User: How can a small helical binder cover a greasy protein surface while also accommodating the charged side chains scattered across it? That is the problem at this site on a bacterial DinB family protein.

Target: DKWSIHQILIHVTDSEILSTHRLRKVLAEEEPLLLSFNQEAWVDHLGYERLDREQHMLLFQMLRASMLPLLENLTSAQLDRVGQYPDGARFTFKELLEYRVQHVRDHLAQIARVKQAFREDKV

Starting minibinder: SFNSPEGLAAFLSRVIDVIKKQGDPEVKEVLVNYFEDFAELMRALSDNPEIKKIIDAALKAMRR

A model of the two together, with the target as the first chain:
Amino acid sequence: DKWSIHQILIHVTDSEILSTHRLRKVLAEEEPLLLSFNQEAWVDHLGYERLDREQHMLLFQMLRASMLPLLENLTSAQLDRVGQYPDGARFTFKELLEYRVQHVRDHLAQIARVKQAFREDKV
Amino acid sequence: SFNSPEGLAAFLSRVIDVIKKQGDPEVKEVLVNYFEDFAELMRALSDNPEIKKIIDAALKAMRR
Repeated sequence: DKWSIHQILIHVTDSEILSTHRLRKVLAEEEPLLLSFNQEAWVDHLGYERLDREQHMLLFQMLRASMLPLLENLTSAQLDRVGQYPDGARFTFKELLEYRVQHVRDHLAQIARVKQAFREDKV
Repeated sequence: SFNSPEGLAAFLSRVIDVIKKQGDPEVKEVLVNYFEDFAELMRALSDNPEIKKIIDAALKAMRR
């Protein structure tokens, strides 16, 4: 009833696409409108089981790496830049980064739980 | 490429340089957390012991 490691990796990469878009908008635009997405719809309707794991690992790496030059001279003022969602919820650049970090950490824990479950089934 | 030990090491070396040159502690902590996530995810998904060693060294260096 939970995602496989394959599905988690594809999802983490898809959510990195959205995170990268939001972070870039907030750095570049004044109080931009942020894009949300229905992650369950993406998992359910994009055929994740047919998507290539290695390709998506590389895509995640390249998306994260593409942020490094933008972050190289990041200032505390830039941490305070704000974007907002259509429902009016507002987030700073710092909060968007922190949310992204927590989202990845949650999926790392999920991967660890899936790996532990497979090991215990064999014992 | 980032899938090779050489490519990953070069990228993580650049990350460490950026973090160490950052003078603002709040910004530095945000950058450390953001790139630790990357490194930890790559470690969790790799079967290559050489890549794991590179990542472990980089994670220690990010916090120094």

Advisor: The starting design lays its second helix across the target's helices, from Leu79 past Arg64 to Leu108, while its first helix covers target Leu68. All structures and binding outcomes here come from computation, with nothing measured. Mutations always belong to the binder, and each mutant is compared with the current lead, initially the starting design.

User: What do R14H and L45I do?

Advisor: Computed binding stays about level. His14 rests on target Leu68 as the arginine did, and Ile45 keeps the leucine's hydrophobic contacts with target Leu9 and Met57. Neither mutation is kept.

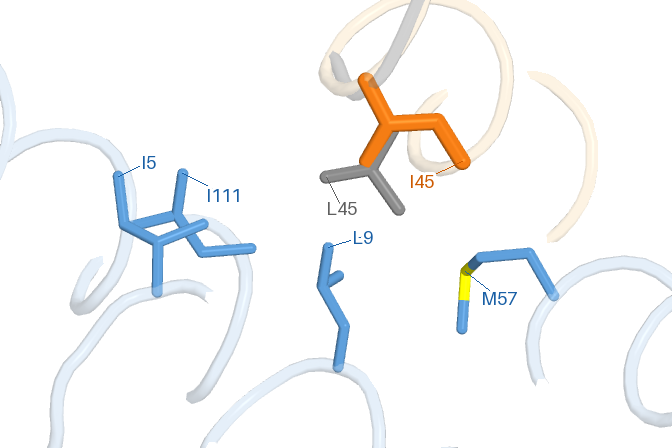
L45I beside target Leu9 and Met57, with the old side chain gray, the new one orange and target residues blue. Throughout, dashed lines are the polar contacts of just the one model drawn; the text counts only contacts that most of the models share.

User: And S13D, V27I and D37T?

Advisor: Little change in affinity is expected, so the starting design stays. Position 13 makes no lasting contact. Ile27 keeps target Leu74, Thr75 and Leu79 but leaves Ser76, which now hydrogen-bonds to binder Asp24. Thr37 retains the aspartate's contacts with target Val101 and Val104, adding Arg105 and a hydrogen bond to Arg64.

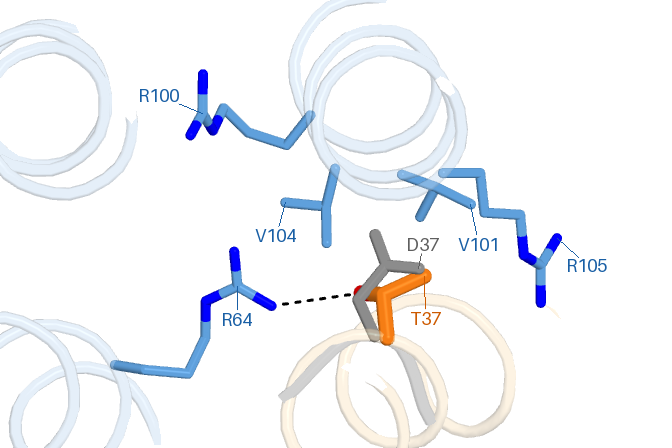
D37T with target Arg64, Val101, Val104 and Arg105.

User: What about F2P with D37T?

Advisor: This mutant is a better predicted binder and becomes the current lead. Pro2, in the opening loop, gives up the phenylalanine's contact with target Ala65 but keeps Met62 and forms a backbone hydrogen bond with Gln61. Thr37 again bonds to target Arg64. Its methyl and hydroxyl plausibly suit this mix of valines and arginines, but neither mutation can take sole credit.

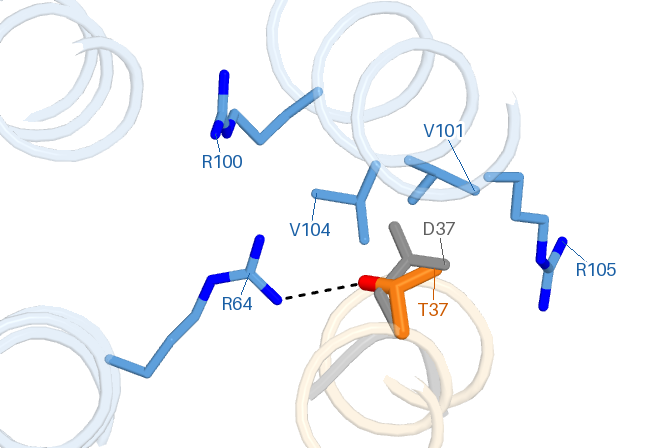
D37T among target Arg64, Arg100, Val101, Val104 and Arg105.

User: How do S1N, V27I and L45A fare?

Advisor: The modelled interface is about as good, and the current lead stands. Position 1 stays clear of the target, and Ile27 keeps the valine's partners. Ala45 still reaches target Leu9 and Met57, though the backbone hydrogen bond to Arg53 goes, so bulk seems optional here.

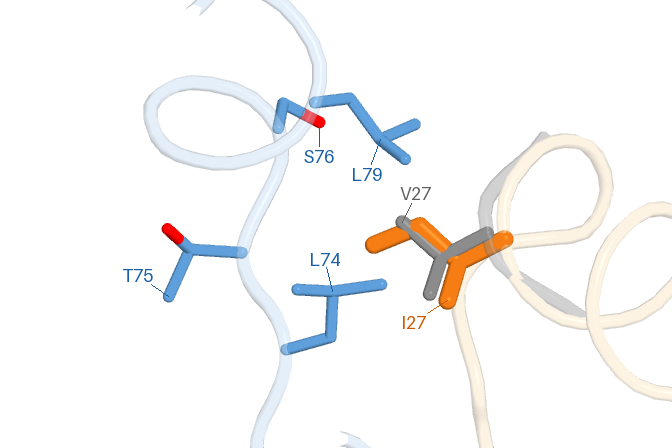
V27I near target Leu74, Thr75, Ser76 and Leu79.

User: What happens with V27I, T37L and L41E?

Advisor: Computed binding goes down sharply, and the mutant is dropped. Leu37 cannot hydrogen-bond to target Arg64, and Ile27 loses target Leu79. Glu41 puts a carboxylate where leucine met target Phe60 and Leu108. Shielding that charge from water is probably costly, although its effect is not isolated.

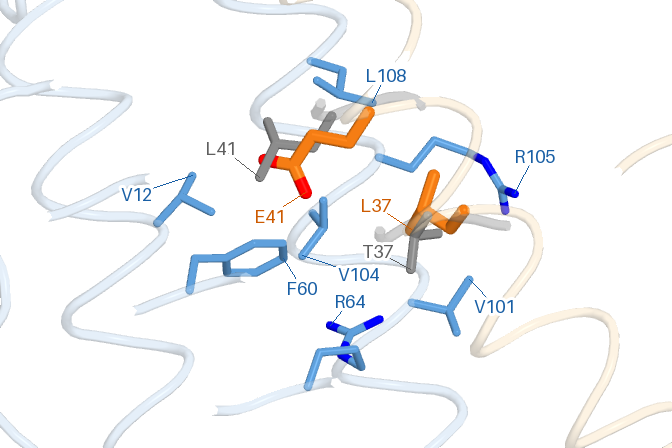
T37L and L41E with target Phe60, Arg64, Val104 and Leu108.

User: And V30L with N33E?

Advisor: Predicted affinity hardly moves. Leu30 trades target Lys94 and Leu97 for Leu79 and Glu98, while Glu33 stays on target Val101 and adds a salt bridge to Arg105. Binder Tyr34 loses a hydrogen bond to target Arg64, perhaps offsetting that gain. Neither is retained.

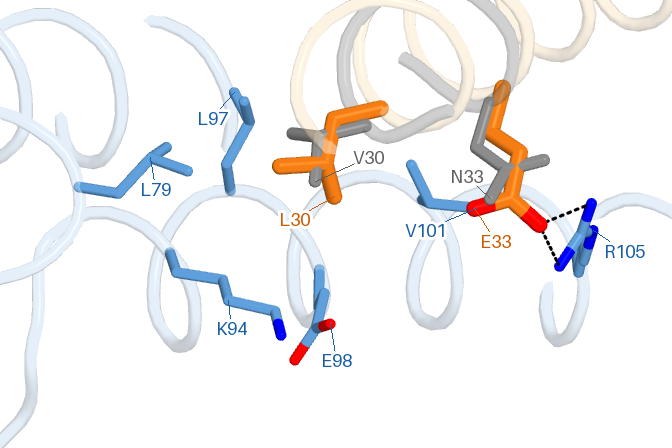
V30L and N33E near target Leu79, Glu98, Val101 and Arg105.

User: What about A9K and V27I?

Advisor: They make an equivalent predicted binder and are set aside. Neither alanine nor lysine at position 9 holds a target contact. With Ile27, binder Asp24 again bonds to target Ser76, while binder Gln22 lets go of the target Leu74 backbone.

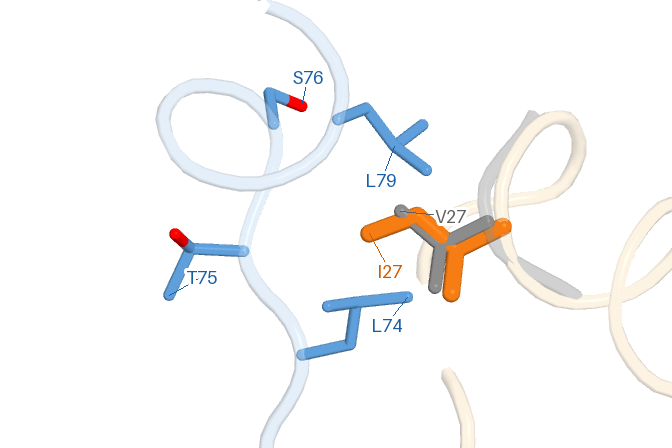
V27I against target Leu74, Thr75 and Leu79.

User: How about P2V and V30Y?

Advisor: Computed binding holds steady, so the current lead remains. Val2 touches target Leu58 and Met62 but loses the backbone bond to Gln61. Tyr30 keeps target Lys94 and Leu97, reaches Leu79 and hydrogen-bonds to Glu98. There is apparently room for a ring here.

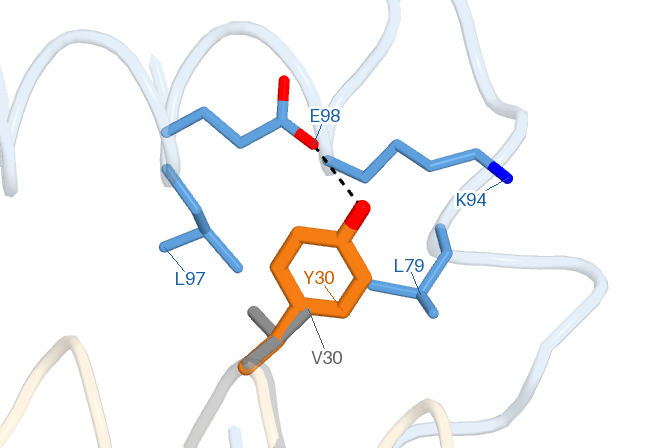
V30Y with target Leu79, Lys94, Leu97 and Glu98.

User: What follows from F35M and F38M?

Advisor: The modelled interface deteriorates, and both are discarded. In the middle of the second helix, Met35 keeps target Leu68 but loses Leu71, and Met38 keeps target Phe60 and Arg64 but loses Gln61. Binder Phe11 and Val15 also slip off target Leu68, suggesting that these methionines unsettle the neighboring packing.

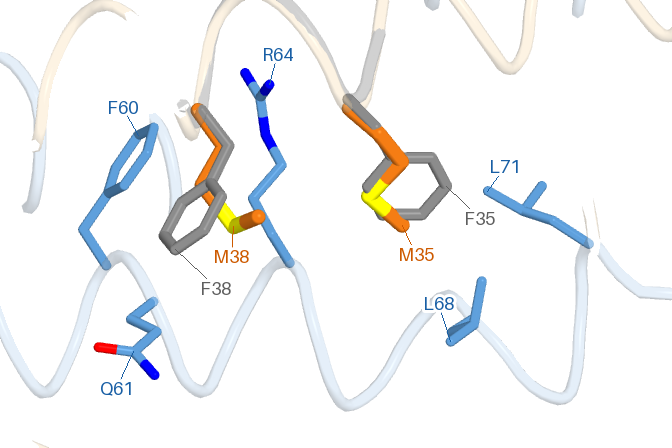
F35M and F38M facing target Phe60, Gln61, Leu68 and Leu71.

User: And E36D with L45I?

Advisor: No real shift in affinity is expected, and neither is kept. The shorter Asp36 loses the glutamate's salt bridge to target Arg105, as does binder Glu40, so those bridges seem dispensable. Ile45 holds target Leu9 and Met57 without the backbone bond to Arg53.

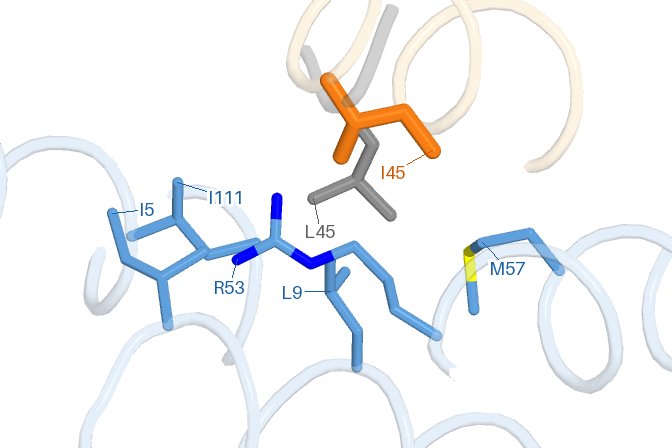
L45I near target Leu9, Arg53 and Met57.

User: What do P2F, F35Y and T37S do?

Advisor: Predicted binding is much the same, leaving the current lead in place. Phe2 regains target Ala65 but loses the backbone bond to Gln61. Tyr35 keeps target Leu68 and Leu71 and adds hydrogen bonds to the target backbone. Ser37 loses target Arg105, yet its hydroxyl preserves the bond to Arg64.

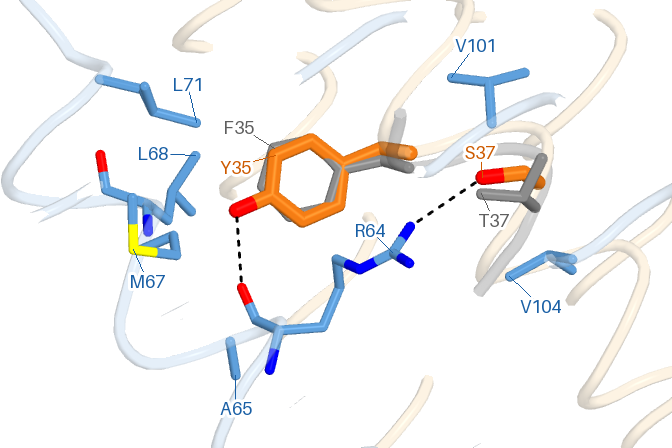
F35Y and T37S around target Arg64, Leu68, Leu71 and Val101.

User: What about V18A, M42Q and L45M?

Advisor: The modelled interface neither improves nor deteriorates appreciably. The smaller Ala18 loses target Leu68 but keeps Glu72. Position 42 only grazes the target with either side chain, and Met45 extends the leucine's hydrophobic contacts to target Ile111. None carries forward.

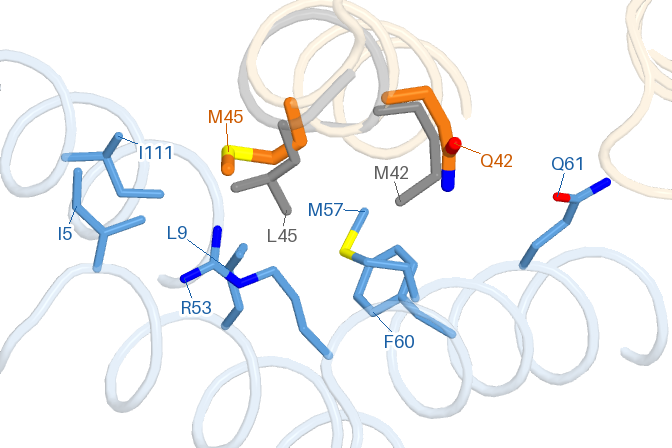
M42Q and L45M near target Leu9, Met57 and Ile111.

User: And V27A with Y34R?

Advisor: This is a comparable predicted binder and does not replace the current lead. Ala27 loses target Thr75. Arg34 preserves the tyrosine's packing against target Arg64, Leu71 and Leu97, presumably through its long hydrocarbon stem. A new salt bridge to target Glu16 may offset repulsion from Arg64.

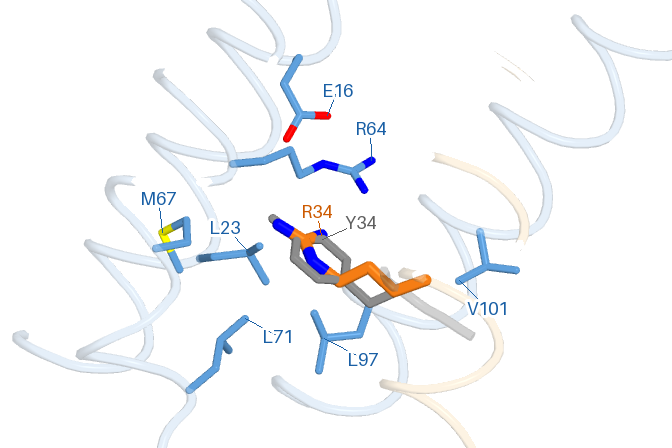
Y34R among target Glu16, Arg64, Leu71 and Leu97.

User: How do F35N and F38Q fare?

Advisor: Computed binding is roughly unchanged, and neither is adopted. Asn35 gives up firm packing on target Leu68 and Leu71, while Gln38 keeps target Phe60 and Arg64 but loses Gln61. The contacts do not explain why this pair is tolerated when the methionines are not, but aromatic rings appear inessential here.

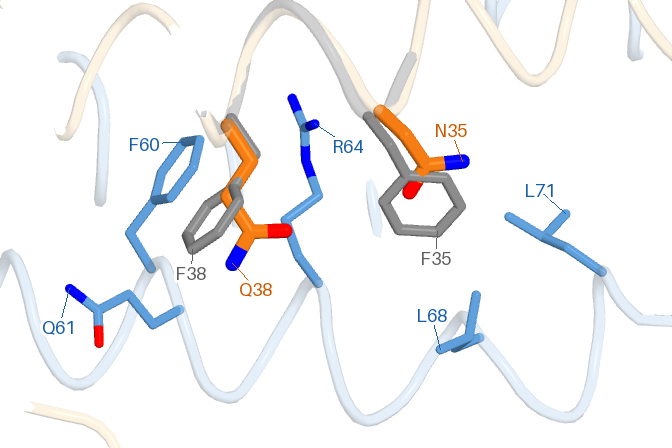
F35N and F38Q facing target Phe60, Arg64, Leu68 and Leu71.

User: What about F11H, D24G and L41V?

Advisor: They are predicted to leave binding about where it is, so the current lead stays. His11 keeps target Ala65 but loses Leu68, and Gly24 removes a faint contact with target Ser76. Val41 still meets target Phe60 and Leu108, suggesting that nonpolar character matters more than size there.

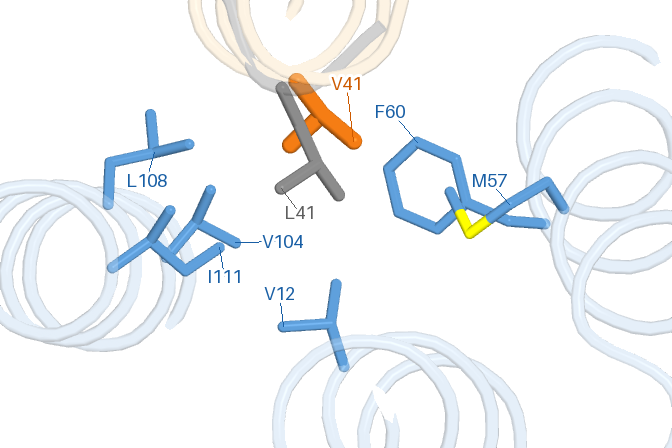
L41V beside target Phe60 and Leu108.

User: And R14E with Y34I?

Advisor: This mutant is a far poorer predicted binder and is dropped. Glu14 still touches target Leu68, though its charge is reversed. Ile34 loses the side-chain hydrogen bond to target Arg64 and the contact with Leu71, meeting Arg100 and Val101 instead. A short, branched residue may fit poorly here, but Glu14 could share the blame.

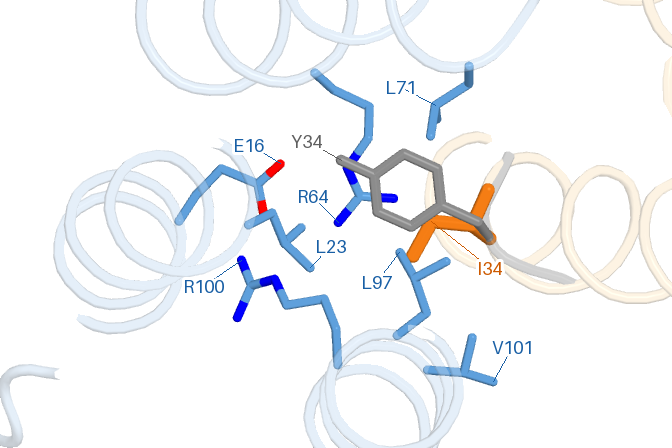
Y34I with target Arg64, Leu71, Arg100 and Val101.

User: What do N3G, L8V and V27I do?

Advisor: Computed binding goes up, making this mutant the current lead. Gly3 loosens the asparagine's contact with target Leu58, Val8 merely brushes target Gln61 as leucine did, and Ile27 keeps the valine's partners. Binder Phe11 gains target Arg64, Glu40 gains target Leu108, and Asp24 bonds to target Ser76. Earlier mutants containing V27I show no predicted gain, so the smaller residues at 3 and 8 may help the binder settle, though the cause is uncertain.

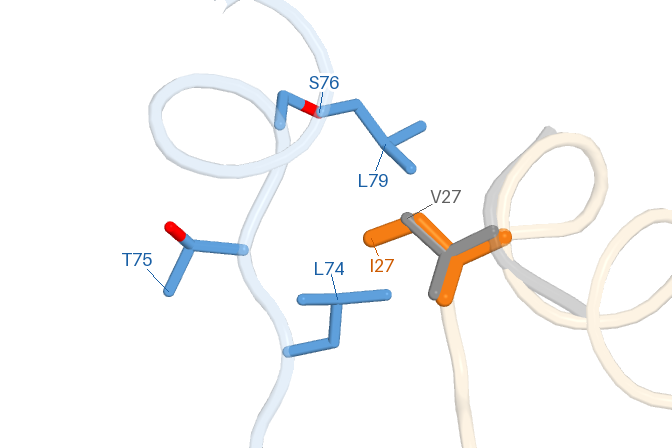
V27I alongside target Leu74, Thr75, Ser76 and Leu79.

User: How about F11M and E40I?

Advisor: The pair is expected to reduce affinity and is discarded. Met11 shifts from target Leu68 toward Gln61. Ile40 keeps target Leu108 but cannot form the salt bridge to Arg105, and binder Thr37 loses its bond to target Arg64. Earlier mutants tolerate losing the Leu68 contact or the bridge, so the combined losses may be what matters.

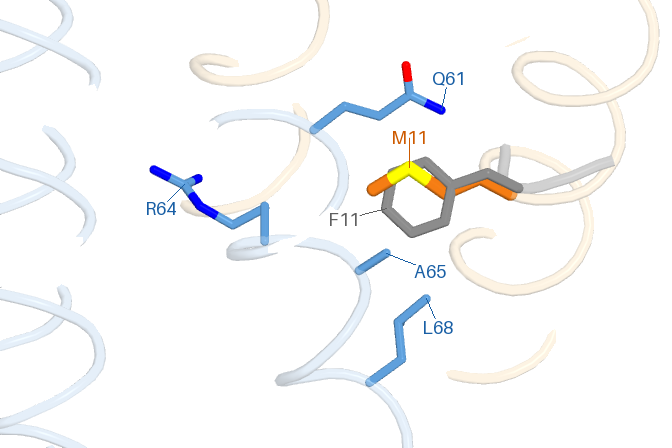
F11M near target Gln61, Arg64, Ala65 and Leu68.

User: And Y34E with A44S?

Advisor: These are predicted to diminish binding, so neither is kept. Ser44 preserves the backbone hydrogen bond to target Lys115. Glu34 forms salt bridges with target Arg64 and Arg100, but abandons Leu71 and Leu97 and sits near the like-charged Glu16. The bridges probably cannot repay the lost packing and added repulsion.

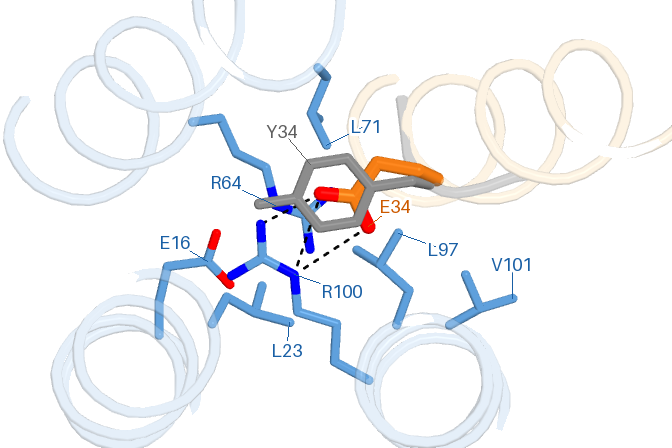
Y34E among target Glu16, Arg64, Leu71, Leu97 and Arg100.

User: Which design comes out best overall?

Advisor: The current lead, carrying F2P, N3G, L8V, V27I and D37T. It is a better predicted binder than the start, with a confidently modelled interface.

Final sequence: SPGSPEGVAAFLSRVIDVIKKQGDPEIKEVLVNYFETFAELMRALSDNPEIKKIIDAALKAMRR

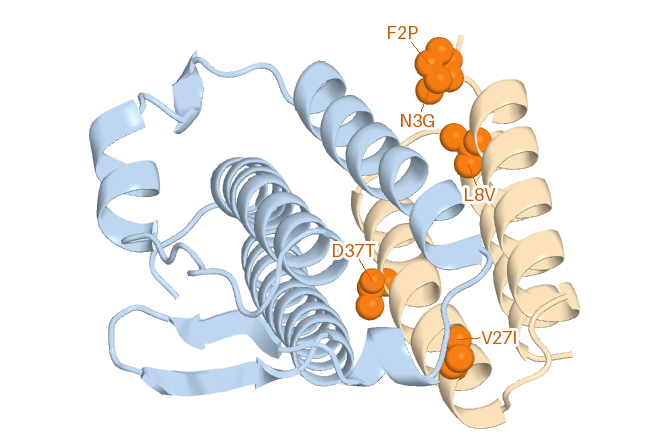
The whole final complex, with the target pale blue, the binder pale orange and side chains that differ from the start as orange spheres.

User: What does this target want from a binder?

Advisor: The predictions favor a largely hydrophobic second helix with polar groups placed near target Arg64, though every inference rests on combined mutations. Binder position 34 suits a long side chain, tyrosine or arginine, that reaches target Leu71 and Leu97. Position 37 suits threonine or serine, whose hydroxyl bonds to Arg64, and position 41 suits leucine or valine against target Phe60 and Leu108.

The best design also has phenylalanines at 11, 35 and 38, although some polar replacements are tolerated, and Pro2, Gly3 and Val8 near its beginning. Positions 27, 30 and 45 accept a range of sizes.

The predictions argue against isoleucine or glutamate at 34, Leu37 with Glu41, paired methionines at 35 and 38, and Met11 with Ile40. Added salt bridges do not reliably improve computed binding, especially when they cost hydrophobic packing.